# A nanobody at the helix and strand face of a nucleotidyltransferase domain

The site on this polymerase beta nucleotidyltransferase domain-containing protein posed a mixed chemical problem. A helix bearing aliphatic, aromatic and charged side chains lay beside a strand and an acidic loop, so a binder had to cover nonpolar surface without depriving polar groups of partners. Every effect on binding reported here came from a computed score of a modelled structure, and none from experiment.

Target sequence: MCYTINEIKEKTVPIAREYGVKRMSLFGSYARGNANKESDVDIYIEKGKLKSLIRYYCFVSELEKALDCHVDVVTTGIEDKEFLDTIQSEGVLLYEEQGYGFRE

Starting nanobody: QVQLQESGGGLVQAGGSLRLSCAASGTTSLIEFTGWYRQAPGKERELVAGITKGGTTYYADSVKSRFTISRDNAKNTVYLQMNSLKPEDTAVYYCAAFLRGRKLSLYWGQGTQVTVSS

Numbering runs sequentially along each chain, without an antibody scheme. Target residues are always marked as such, and all others belong to the nanobody. Each variant was made from, and compared with, the running best.

## CDR1, CDR2 and the helix

The first variant combined E32->D in CDR1 with T56->D in CDR2. E32 had only grazed target Y57, and T56 had no lasting contact. Predicted binding was improved, and the pair entered the running best. D32 hydrogen-bonded to target Y57 while D56 stayed free, so the shorter acid may have placed its carboxylate better.

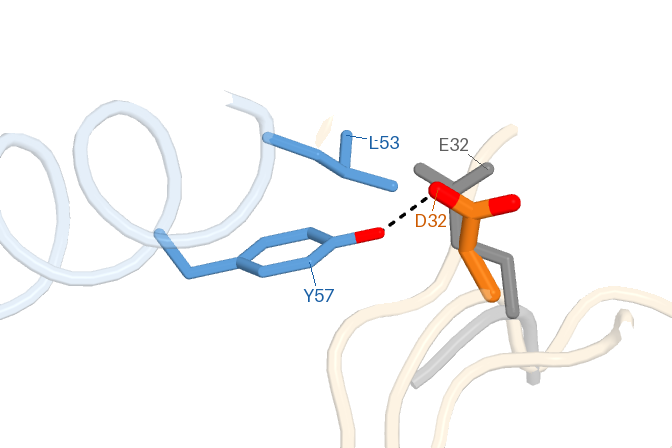
E32->D beside target L53 and Y57, with the old side chain gray, the new one orange and target residues blue. Dashes in these pictures mark polar contacts in a single prediction; a bond that most other predictions lack is treated as absent in the text.

## CDR3 along the strand and helix

L30->S changed a CDR1 residue without steady contacts, while K103->R replaced a lysine that lay against target F27, V74 and F83 and formed salt bridges with target D42 and D72. The variant ranked far lower and was discarded. It could not be placed reliably on the target, perhaps because the broad guanidinium fitted poorly where a slim amine had reached.

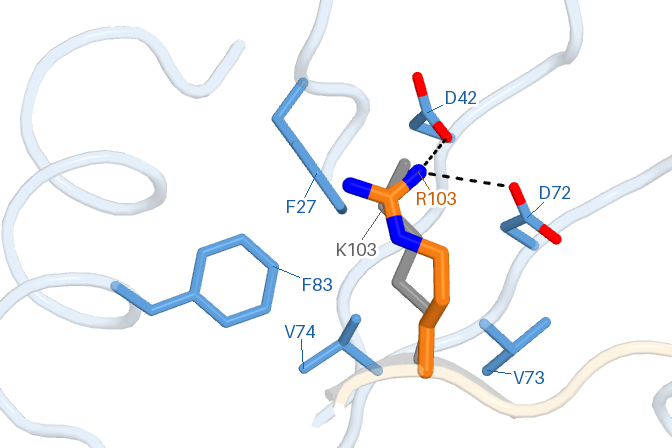
K103->R among target F27, D42, D72, V74 and F83.

Next came R102->H with L104->G. R102 had paired with target D80 and touched target F83; L104 had rested on target Y56 and Y57, its backbone hydrogen-bonded to that of target V73. The pair was predicted to be severely damaging. No dependable complex emerged, plausibly because a charge and a hydrophobic anchor vanished together.

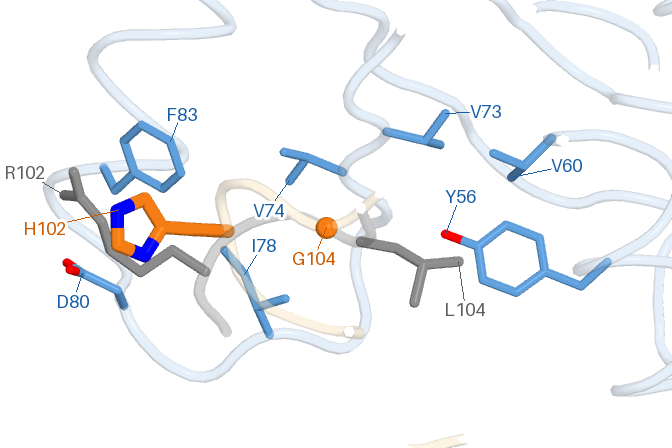
L104->G and R102->H, laid onto the earlier design's pose, near target Y56, V73, D80 and F83.

F98->Y and L106->R faced the helix, where F98 had touched target Y57 and V60, and L106 target S61, E64 and, through its backbone, H70. The combination was predicted to be advantageous and was carried forward. Y98 added a hydrogen bond to target E64, and R106 a salt bridge to it. Giving this acid polar partners probably outweighed the contacts that R102 and K103 lost.

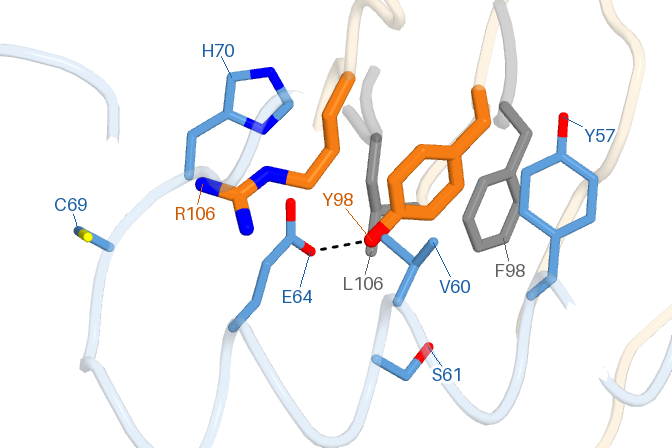
L106->R and F98->Y around target Y57, V60, E64 and H70.

Y98->W was then paired with L104->V. Y98 held its bond to target E64, and L104 now lay against target Y57 and V60, with backbone bonds to target H70 and D72. The variant was inferior by the score and was set aside. W98 lacked the hydrogen bond and V104 reached only target Y56, so the valine may have been too short to fill the leucine's place.

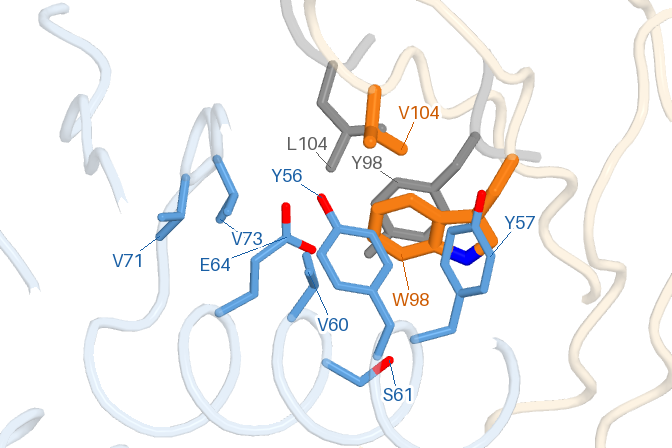
L104->V and Y98->W near target Y56, Y57, V60 and E64.

Y98->T removed the ring from target Y57, V60 and E64, while R102->Q neutralized the partner of target D80. Predicted binding was sharply reduced, and neither mutation was kept. The binding mode became uncertain, leaving no way to apportion the loss.

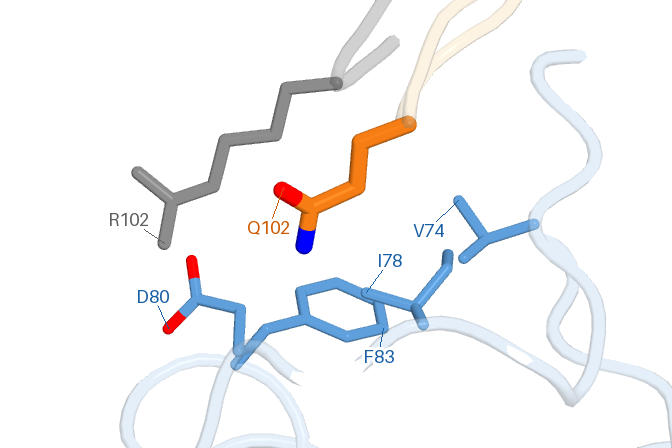
R102->Q near target V74, I78, D80 and F83.

## The start of the helix and the flanks of CDR3

Y58->H altered a CDR2 residue lying on target I54 and C58, and R100->Q one that merely brushed target L53, Y56 and Y57. This variant was expected to be a stronger binder and became the running best. H58 preserved the tyrosine's contacts, Q100 hydrogen-bonded to target Y56, and K53 settled against target L53. A compact amide may have suited this uncharged patch better than arginine.

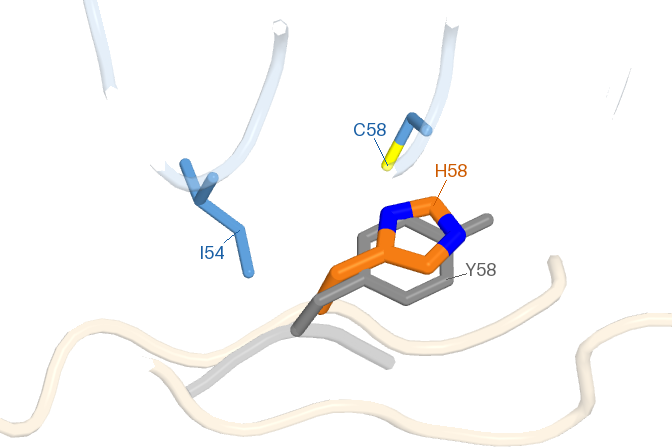
Y58->H against target I54 and C58.

K53->L changed that neighbor of target L53, and R106->N replaced the salt-bridge partner of target E64. The variant ranked lower and was dropped. The new leucine found no stable contact, and D32 lost its hold on target Y57. N106 hydrogen-bonded to target E64 and H70, but neutral bonds may have been a poor substitute for the ion pair.

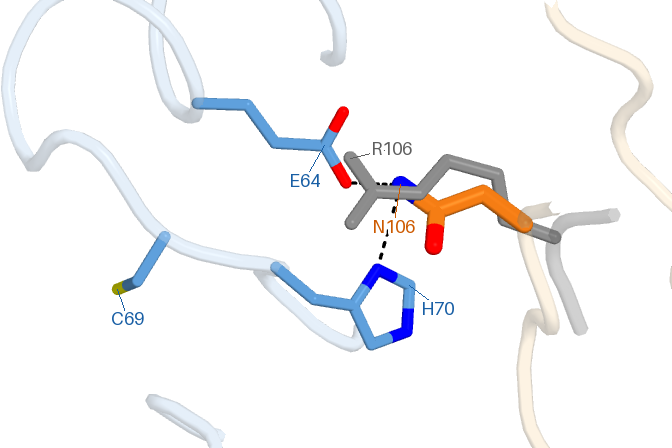
R106->N beside target E64, C69 and H70.

D56->P came with L104->I. By then D56 touched target I54, while L104 still met target Y57 and V60. Predicted binding was reduced, so the running best stood. P56 retained its contact, but I104 shifted to target Y56, V60 and V73 without the leucine's backbone bonds. Branching close to the backbone, as in valine, may have disturbed the fit along the strand.

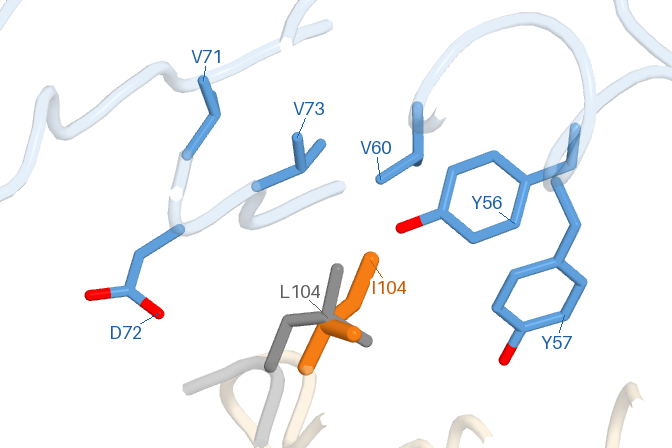
L104->I among target Y56, Y57, V60, D72 and V73.

K53->V and Q100->W replaced the residues meeting target L53 and Y56, respectively. The result was expected to be a weaker binder and was not retained. V53 scarcely reached its partner, and W100 hydrogen-bonded to target Y57 instead. D56, R102 and L104 each lost a contact, suggesting that the bulky indole had nudged the interface.

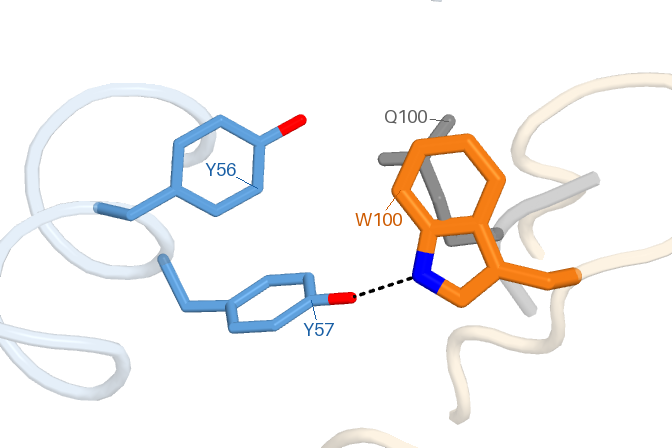
Q100->W near target Y56 and Y57, with the old binder laid onto the new pose.

D32->W and T52->L enlarged two close neighbors of the helix: D32 had bonded to target Y57, and T52 had nestled against target L53 and I54. The variant was far inferior by the score and was abandoned. No trustworthy arrangement was found, and crowding was a plausible cause.

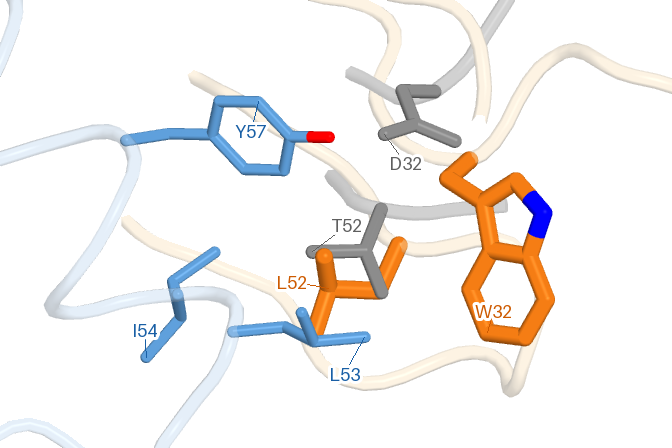
T52->L and D32->W beside target L53, I54 and Y57.

G50->V added a side chain where CDR2 skimmed target I54, and K103->R again replaced the lysine paired with target D72. The combination was predicted to be highly damaging and gave no reliable complex. Both variants carrying R103 had now been rejected, which cast suspicion on arginine, although it was never tested alone.

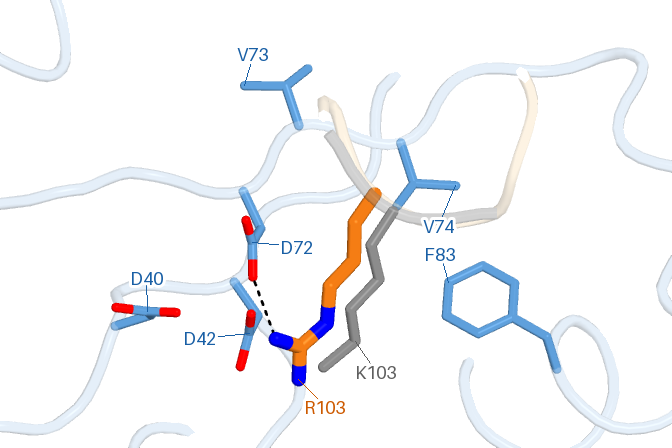
K103->R near target D40, D42, D72, V74 and F83.

## The middle of the helix and the loop beyond the strand

Y98->F removed the hydroxyl bonded to target E64, and R102->P the charge paired with target D80. The variant ranked lower and was left behind. F98 touched only target Y57, while P102 formed backbone bonds with target T75 and lay against target G77 and I78. These gains apparently did not offset the losses, which extended to K53, Q100 and K103.

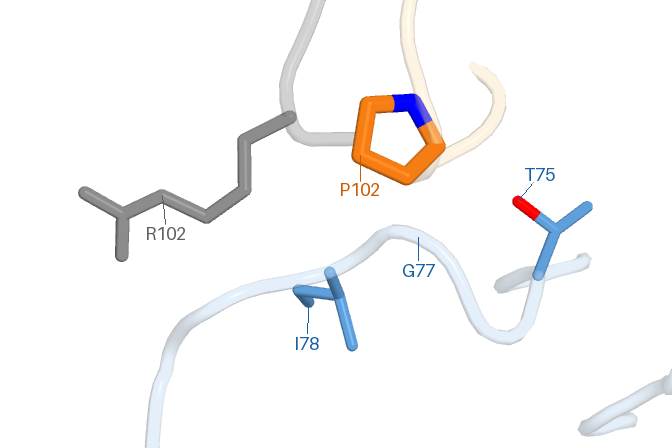
R102->P near target T75, G77 and I78, with the old binder laid onto the new pose.

F33->Y added a hydroxyl to a ring seated on target I54 and Y57, and R106->G deleted the side chain meeting target E64 and H70. Predicted binding was greatly reduced, and the pair was rejected. With no credible model of the complex, either a buried hydroxyl or the missing salt bridge could have been responsible.

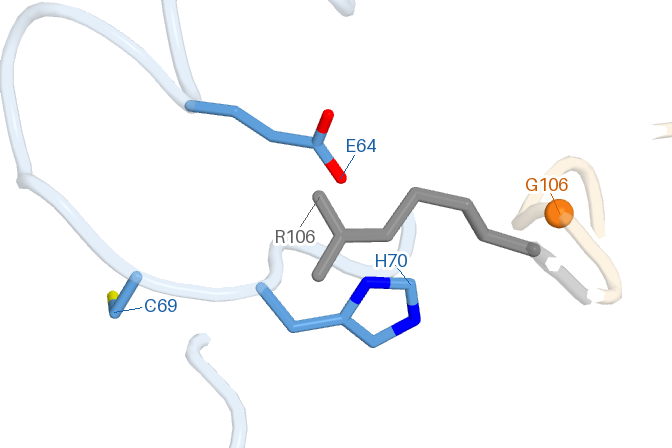
R106->G beside target E64, C69 and H70.

H58->F changed the ring on target I54 and C58, while Y98->G stripped away the one on target Y57, V60 and E64. The variant was superior by the score and became the running best. F58 kept the same partners, whose nonpolar character probably suited it. G98 hardly reached target Y57, while D32 gained target L53 and framework E44 approached target D68 despite their like charges. The contacts did not explain why losing the tyrosine was tolerated.

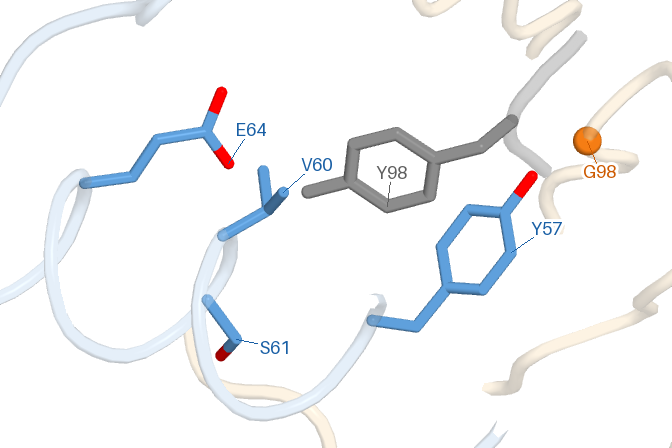
Y98->G opposite target Y57, V60, S61 and E64.

R102->Y was combined with L104->F. R102 now ran along target T75 to I78, bonding to T75 and T76 there, and L104 touched target Y57, V60 and V73. The variant was expected to be a much weaker binder and was not adopted. Y102 made no persistent contact, whereas F104 kept the backbone bond to target V73 and reached target Y56 and T75. Release of the target loop seemed the likelier cause.

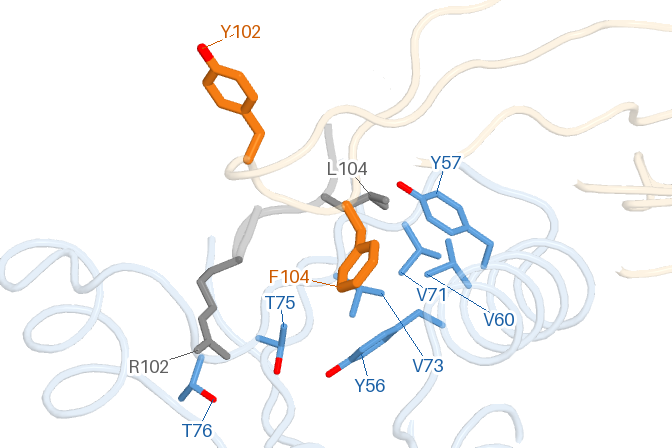
L104->F and R102->Y near target Y56, Y57, V73, T75 and T76.

## What the target asks of a binder

The best design carried E32->D, T56->D, Y58->F, F98->G, R100->Q and L106->R. It ranked far higher than the starting nanobody, with a confidently predicted interface.

Final sequence: QVQLQESGGGLVQAGGSLRLSCAASGTTSLIDFTGWYRQAPGKERELVAGITKGGDTFYADSVKSRFTISRDNAKNTVYLQMNSLKPEDTAVYYCAAGLQGRKLSRYWGQGTQVTVSS

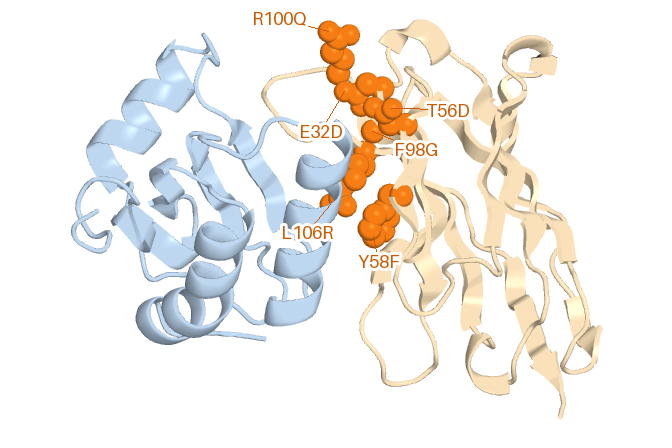
The final complex, with the target pale blue, the binder pale orange and side chains that differ from the start shown as orange spheres.

Because mutations came in pairs, preferences at single positions remained inferences. The predictions favored nonpolar cover for target L53, I54, Y57 and C58, supplied by F33, T52, F58 and framework L47, with the short acid D32 bonding to target Y57. In CDR3 they favored arginine at 102 along the target loop, lysine at 103 beside target V74, leucine at 104 between helix and strand, and arginine at 106 to meet target E64 and H70. Position 98 did not require a ring, at least alongside F58.

The predictions disfavored variants with added bulk at 32, 33, 50 or 52, tryptophan at 100, or no positive charge at 106. Every variant that altered R102, K103 or L104 ranked lower, even when the substitution was conservative, making that stretch the part most worth preserving.